Side-chain replacements in a minibinder against the copper chaperone PCu(A)C

The target is the copper chaperone PCu(A)C from Parasphingopyxis.

Target sequence: MRYALLAGFAAIALSACSQGADEAPADPVENAWVRLPAVDGRPAAAYFTLHGGDAGDTLIAVDSERVASIELHETTMEGGAMRMRPIMSVDIPAGETIAFEPGGRHAMLFGVDPEVTAGTNLTLHFRFDSGRDVSIEAATIDAGDDAPAQESGQDHGAH

Starting binder: SEEEERRTQEALEEIFQEAQRMFLRFIRESGGSLSEVFREFINSEEYRDKMDEKLRRKIGGSEDEILYYFYLFERRLQRLLDRLR

A model of the two together, with the target as the first chain:
Amino acid sequence: MRYALLAGFAAIALSACSQGADEAPADPVENAWVRLPAVDGRPAAAYFTLHGGDAGDTLIAVDSERVASIELHETTMEGGAMRMRPIMSVDIPAGETIAFEPGGRHAMLFGVDPEVTAGTNLTLHFRFDSGRDVSIEAATIDAGDDAPAQESGQDHGAH
Amino acid sequence: SEEEERRTQEALEEIFQEAQRMFLRFIRESGGSLSEVFREFINSEEYRDKMDEKLRRKIGGSEDEILYYFYLFERRLQRLLDRLR
């Protein structure tokens, strides 16, 4: 019906916080996965993709009930060498995407519950400065496994 | 297991003790402020190559894990530097 084009836009804005998410812009976090360490007690690493959406946002924390603590890090070239530094937050400008990838930005996971084994999902909770909280199930792989194929928006490949 | 974790910590400690010995020797042989000497040391090929070899051989792990151990060593050396001031 044509009223959905004009009136629906205004009405969707009012109710988007409660239901528009089903048909709204992409989730703020996607493609989360964790590489488990080869030896229990070593840190794991998590990788994911952040989307700024229409307004932009800032990631300020990641946590999980199965992980004692999580730190955000980035890797940069300093003095001719790769160096890892902790970062307190990640700004994602409106319309932009920030990838956490091996050799770049990542989350270090300390004290992962030993019952988390490759092939099980690990729930990660992302907290944003806007007040948004997002929970994502991250796929877990062994230290020696190939990184998971990265798929944006659940695509089945050749549609 | 707890035993694997203990062996990891022991190996990391042994590697760090060598890093510390290298740093203290570098301080004795260098002029300039301790902050400048520290920056020069952590960027030196001798330090980086030696620690990279030892970490890969004795610990292994992903590239991000190796870089994390470098970060930990830098933090520990910084604390040592602070005690020397």
């Amino acid at each position: 019906m044509r009223y959905a084009l004009l009136a629906g836009f205004a009405a969707i804005a009012l109710s988007a916080c409660s239901q528009g998410a089903d048909e709204a812009p992409a989730d703020p976090v996607e493609n989360a996965w964790v590489r488990l360490p080869a030896v229990d007690g070593r840190p794991a690493a998590a990788y994911f993709t952040l989307h700024g959406g229409d307004a932009g946002d800032t990631l300020i924390a990641v946590d999980s009930e199965r992980v004692a603590s999580i730190e955000l890090h980035e890797t940069t070239m300093e003095g001719g060498a790769m160096r890892m530094r902790p970062i307190m937050s990640v700004d994602i400008p409106a319309g932009e995407t920030i990838a956490f990838e091996p050799g770049g930005r990542h989350a270090m996971l300390f004290g992962v519950d030993p019952e988390v084994t490759a092939g099980t999902n690990l729930t990660l909770h992302f907290r944003f400065d806007s007040g948004r909280d997002v929970s994502i199930e991250a796929a877990t792989i062994d230290a020696g496994d190939d990184a998971p194929a990265q798929e944006s928006g659940q695509d089945h490949g050749a549609h | 297991s707890e035993e694997e974790e203990r062996r990891t910590q022991e190996a990391l400690e042994e590697i760090f003790q060598e890093a510390q010995r290298m740093f203290l020797r570098f301080i004795r042989e260098s002029g300039g402020s301790l902050s400048e000497v520290f920056r020069e040391f952590i960027n030196s090929e001798e330090y980086r190559d030696k620690m990279d070899e030892k970490l890969r051989r004795k610990i292994g792990g992903s590239e991000d894990e190796i870089l994390y151990y470098f970060y930990l060593f830098e933090r520990r050396l910084q604390r040592l530097l602070d005690r020397l001031r």

All structures here are computed rather than measured, as is every verdict on whether a change helps, hurts or maintains binding.

1. The first mutant is E5Q+R48Q+I59V. In the starting binder, E5 rests on target G41, R48 lies against target A81 near the like-charged R83, and the I59 backbone hydrogen-bonds to target R42. The mutant is predicted to bind worse than the start. It has no reliable pose, so contacts cannot explain the loss.

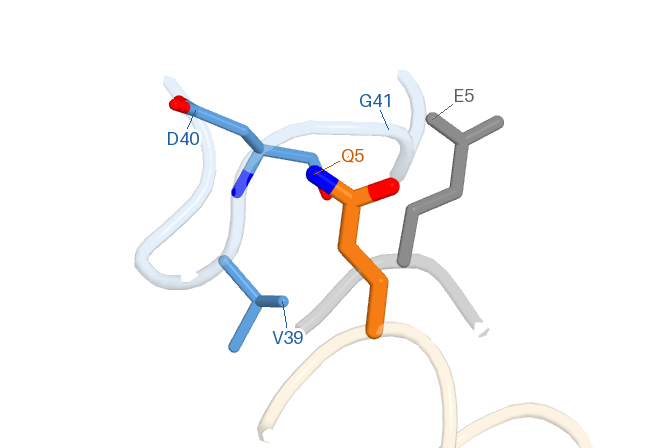
E5Q beside target V39, D40 and G41, with the old side chain in gray, the new one in orange and target residues in blue. Here and below, any dashes link polar atoms that lie close in one sampled model; some don't hold up in repeat predictions, and the text doesn't count them.

2. E65M+L67F+Y68L alters binder helix 4, where E65 touches target R42 and P43, L67 meets target T75, M82 and M84, and Y68 covers target H73, M84, M108 and F110. The result is inferior to the start by the score. Its placement is uncertain, though the reshaped side chains may fit this largely nonpolar surface less well.

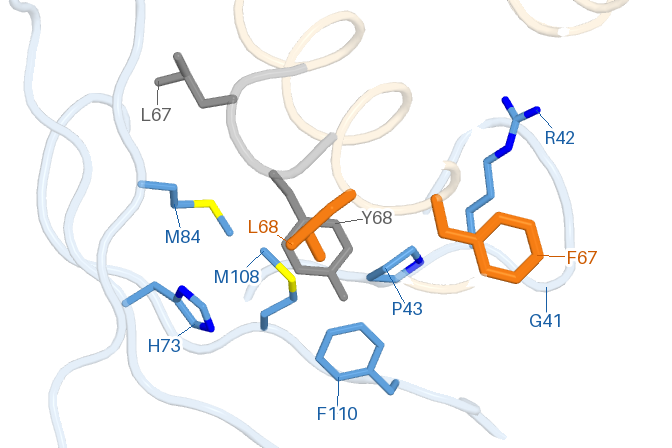
Y68L and L67F with target residues including H73, M84, M108 and F110.

3. Y68T+E74A replaces the binder tyrosine on that same patch and the glutamate that forms a salt bridge with target R83. Predicted binding is far worse, and the starting design stays. No dependable pose emerges. Threonine probably cannot fill the ring's space and alanine cannot pair with arginine, but their effects are not separated.

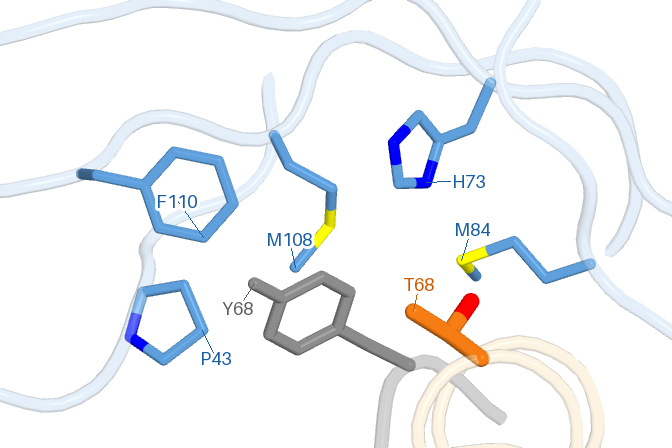
Y68T overlaid on the earlier pose, with target P43, H73, M84, M108 and F110.

4. In E4A+R48A+Y71F, the original E4 contacts target V39, R48 contacts target A81, and Y71 lies on target H73 and P86. Together the replacements are predicted to destabilize the starting complex. Without a trustworthy pose, the cost of shortening side chains cannot be distinguished from that of removing the tyrosine hydroxyl.

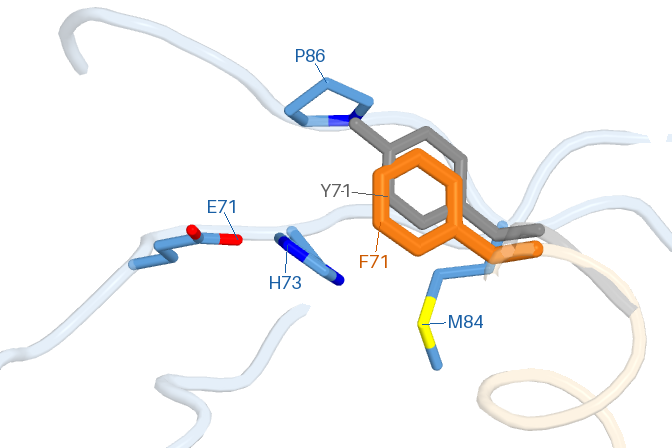
Y71F with target E71, H73, M84 and P86.

5. Next comes R39E+N43L+E45P. On binder helix 2, N43 hydrogen-bonds to target R83, while R39 has no lasting target contact, nor does E45 on helix 3. This mutant is far superior by the score and becomes the best design so far. E39 now forms a salt bridge with target R83, L43 leans on target E78, and P45 stays off the interface. Binder I42 loses its backbone hydrogen bond to R83, and binder R48 is no longer near that arginine. A better charge match around R83 is a plausible reason, although no replacement is tested alone.

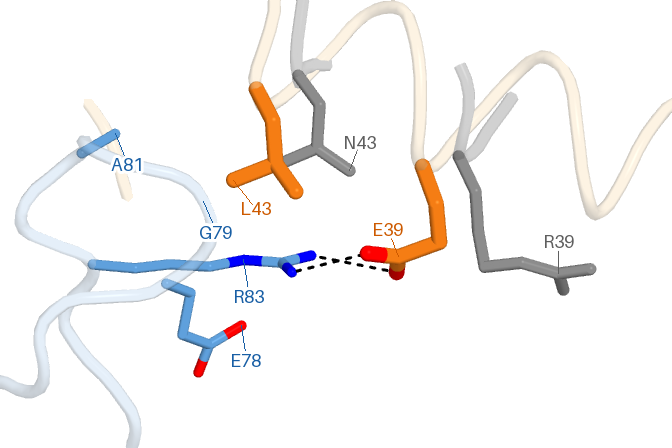
N43L and R39E with target E78, G79, A81 and R83.

6. Q20L+E74N, built on mutant 5, changes a helix 1 glutamine without steady target contact and the helix 4 glutamate paired with target R83. It is predicted to bind far worse. Neither new residue holds a contact, and binder E5 loses a hydrogen bond to the backbone of target G41. The missing salt bridge is the likeliest cause, though Q20L may contribute.

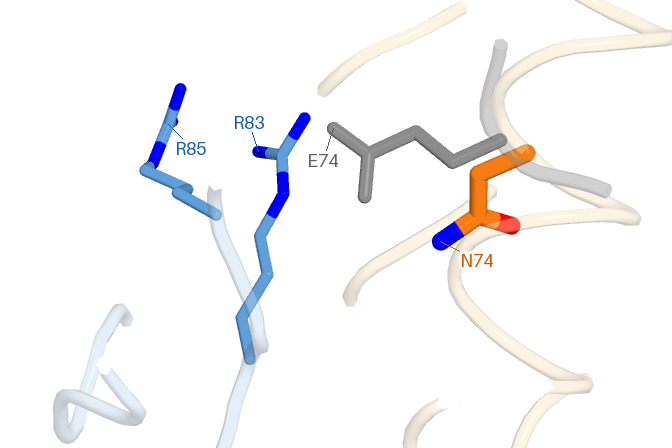
E74N with target R83 and R85.

7. E39D+I59W shortens the helix 2 partner of target R83 and enlarges the helix 3 residue whose backbone bonds to target R42. By the score, it is inferior to mutant 5. D39 keeps the salt bridge, but W59 lies against R42 without the backbone bond, and binder T8 also loses its hydrogen bond to R42. The bulky ring may disturb the polar contacts around that arginine.

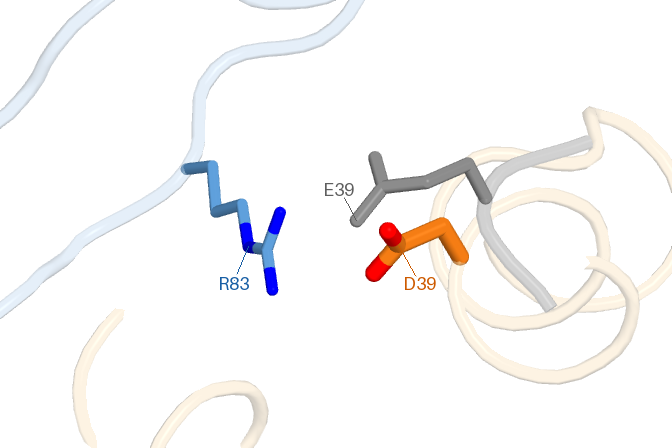
E39D with target R83.

8. E39N+L43F acts on helix 2, where E39 pairs with target R83 and L43 touches target E78. The model predicts worse binding than for mutant 5. F43 reaches both E78 and R83, while N39 has no stable contact, suggesting that added aromatic packing does not make up for the lost charge pair.

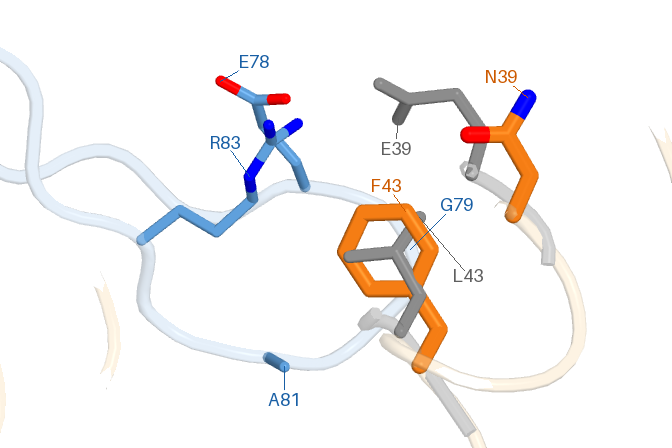
L43F and E39N with target E78, G79, A81 and R83.

9. I59V+Y71F+E74K involves the binder's backbone link to target R42, the ring on target H73, M84 and P86, and the helix 4 salt bridge to target R83. The combination is predicted to destabilize the complex greatly, and mutant 5 remains the base. No pose is convincing, but a lysine facing R83 would be expected to turn attraction into repulsion.

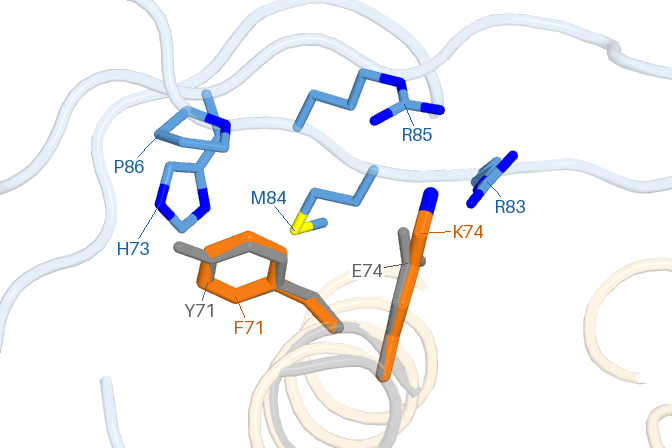
Y71F and E74K overlaid on the earlier pose, with target H73, R83, M84, R85 and P86.

10. E39K+L43K puts lysines at the binder positions that meet target R83 and E78. It comes out about level with mutant 5, which is kept. The binder, however, docks differently: K39 forms a salt bridge with target D142 and touches A143, while K43 grazes target A38 and V39. The tie therefore does not show that the original site accepts positive charge here.

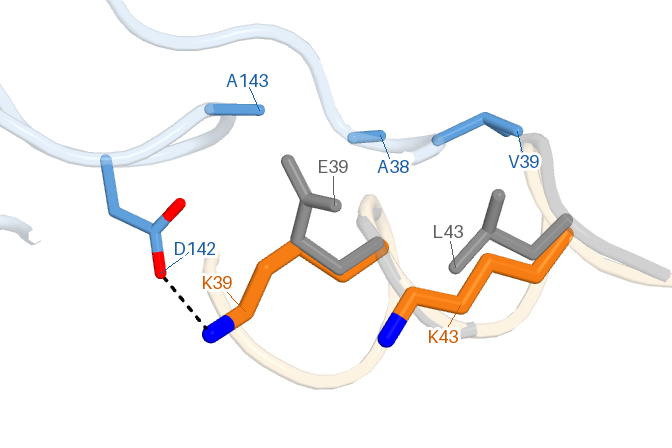
E39K and L43K with target A38, V39, D142 and A143, the earlier binder overlaid on the mutant's pose.

11. The next mutant is E5H+L43F+D64E. Binder E5 touches target D40 and G41, L43 touches target E78, and D64 sits against target H106 while hydrogen-bonding to target Y47 and the G103 backbone. The mutant is far inferior to mutant 5 by the score. E64 retains Y47 and H106 and reaches target M84, but loses G103. H5 keeps only packing on G41, and F43 adds target R83. The binder also loses the E39 salt bridge, the Y68 contact with target P43 and the Y71 contact with target H73. The longer acid may shift helix 4, though the other replacements could share the blame.

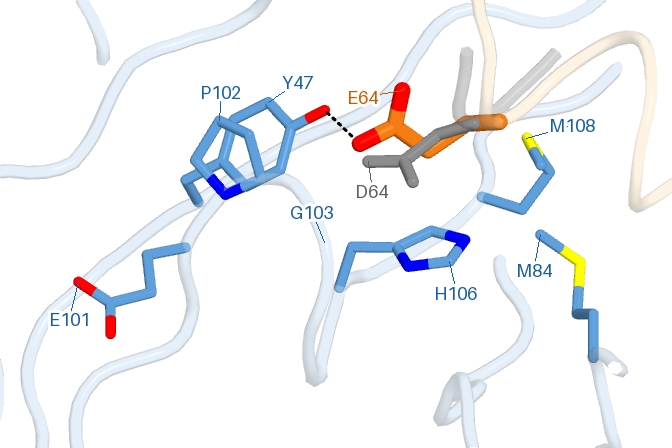
D64E with target residues including Y47, M84, G103 and H106.

12. E5Y+I42N+Y68I replaces the glutamate on target D40 and G41, an isoleucine that only brushes target R83, and the tyrosine on target P43, H73, M84, M108 and F110. Binding is predicted to be far worse than for mutant 5. The binder cannot be placed reliably, so poor coverage of the patch by isoleucine is only a possible explanation.

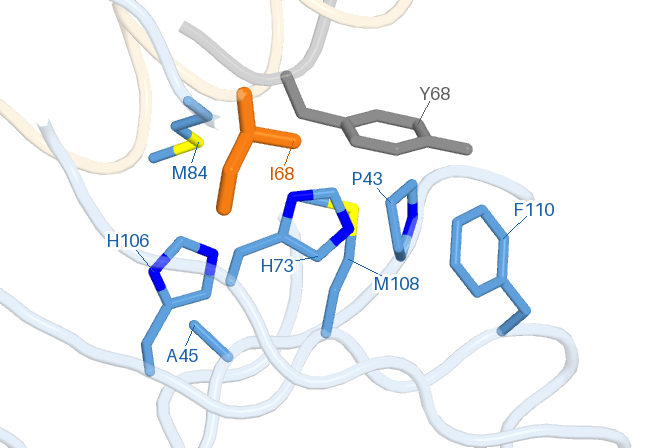
Y68I with target residues including P43, H73, M84, M108 and F110.

13. E5Q+E63Q turns two binder acids into amides. E5 lies on target D40 and G41 and hydrogen-bonds to the G41 backbone, whereas E63 has no persistent target contact. The mutant is predicted to bind better and becomes the best design so far. Q5 keeps the packing without the hydrogen bond, and Q63 lightly touches target M82. Removing negative charge beside D40 may help, but the contacts do not settle which replacement matters.

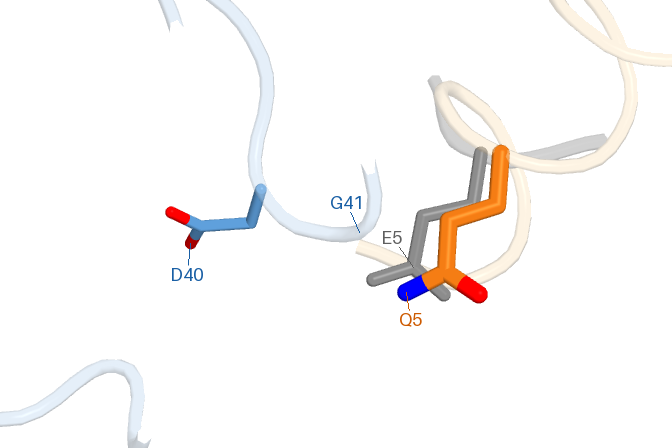
E5Q with target D40 and G41.

14. Q5R+L67I starts from mutant 13, in which Q5 meets target D40 and G41 and L67 meets target T75, M82 and M84. It is inferior by the score. Both new residues keep those neighbors, and salt bridges appear from R5 to target D40 and from binder E65 to target R42, while binder T8 loses its hydrogen bond to R42. That loss, or a poorer fit of beta-branched isoleucine in the helix, may outweigh the new charge pairs.

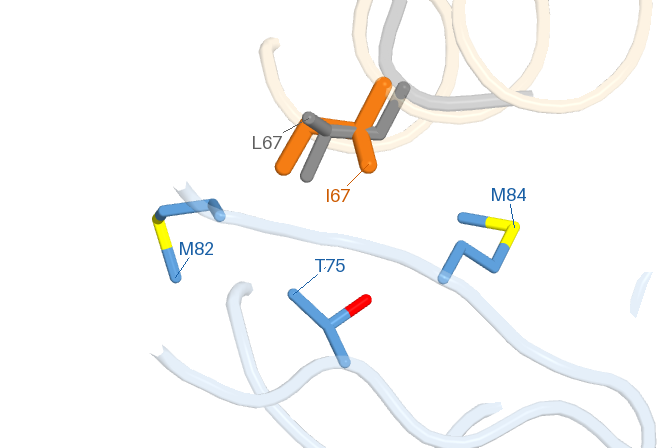
L67I with target T75, M82 and M84.

15. Y69D+E74R changes a helix 4 tyrosine that skims target R42 and P43, along with the glutamate paired with target R83. Relative to mutant 13, a large destabilization is predicted. There is no credible pose, but repulsion from R83 would fit the poor showing of the other mutants that give up E74.

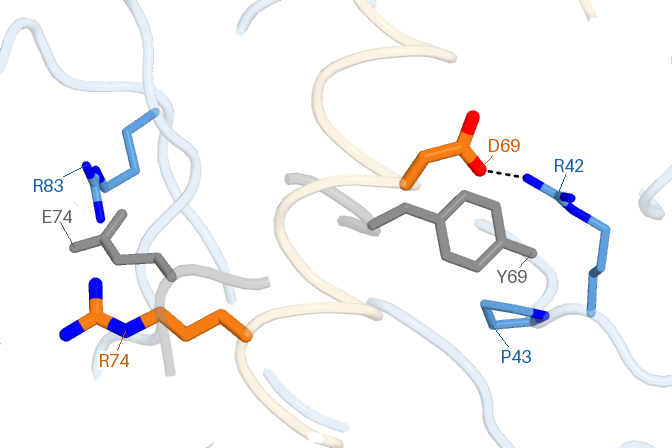
E74R and Y69D with target R42, P43 and R83.

16. Q63H+E65R+Y68H falls entirely on helix 4, where Q63 grazes target M82, E65 rests on target R42, and Y68 occupies the patch around target M108 and F110. It is predicted to bind far worse than mutant 13. The pose is unresolved, leaving a positive charge near R42 and a smaller, more polar ring on the patch as plausible causes.

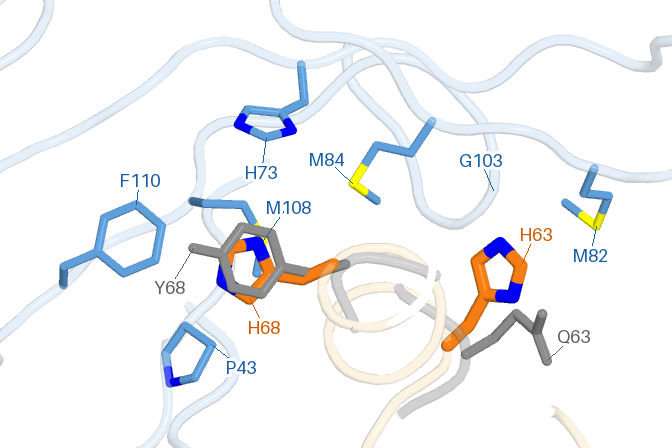
Y68H and Q63H overlaid on the earlier pose, with target residues including H73, M82, M84, M108 and F110.

The best design overall is mutant 13, which carries E5Q+R39E+N43L+E45P+E63Q. It is predicted to bind far better than the start, and its interface is modelled with confidence.

Final binder: SEEEQRRTQEALEEIFQEAQRMFLRFIRESGGSLSEVFEEFILSPEYRDKMDEKLRRKIGGSQDEILYYFYLFERRLQRLLDRLR

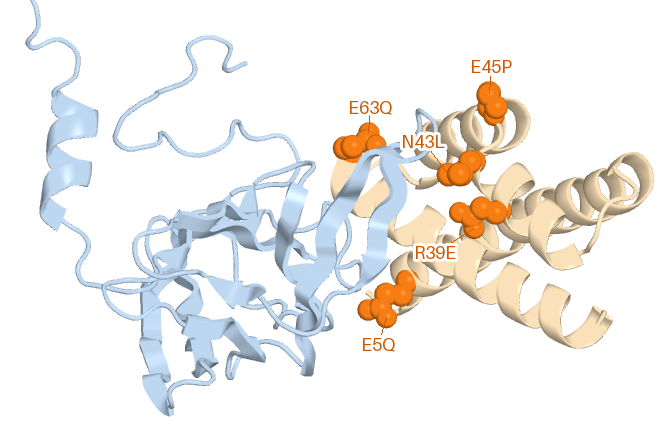
The final complex, with the target in pale blue, the binder in pale orange and side chains that differ from the start as orange spheres.

Against this target, the predictions favor a binder helix that lays L67, Y68 and Y71 across the methionine-rich strands around target M84. Position 68 appears to need a large aromatic side chain, since mutants with leucine, threonine, isoleucine or histidine there all fare worse. Nearby, the short acid of binder D64 suits target Y47 and the G103 backbone.

The predictions also favor acids at binder positions 39 and 74 to pair with target R83, alongside leucine at 43 against target E78. Every mutant that neutralizes or reverses E74 is predicted to bind far worse. Along the target loop from V39 to R42, the preferred design has neutral Q5 beside target D40 and keeps the hydrogen bonds from binder T8 and the I59 backbone to target R42.

Changes to avoid are those that shrink Y68, remove the acids facing target R83, or trade the hydrogen bonds to target R42 for extra bulk or new salt bridges. Because every mutant combines replacements, each of these preferences remains an inference.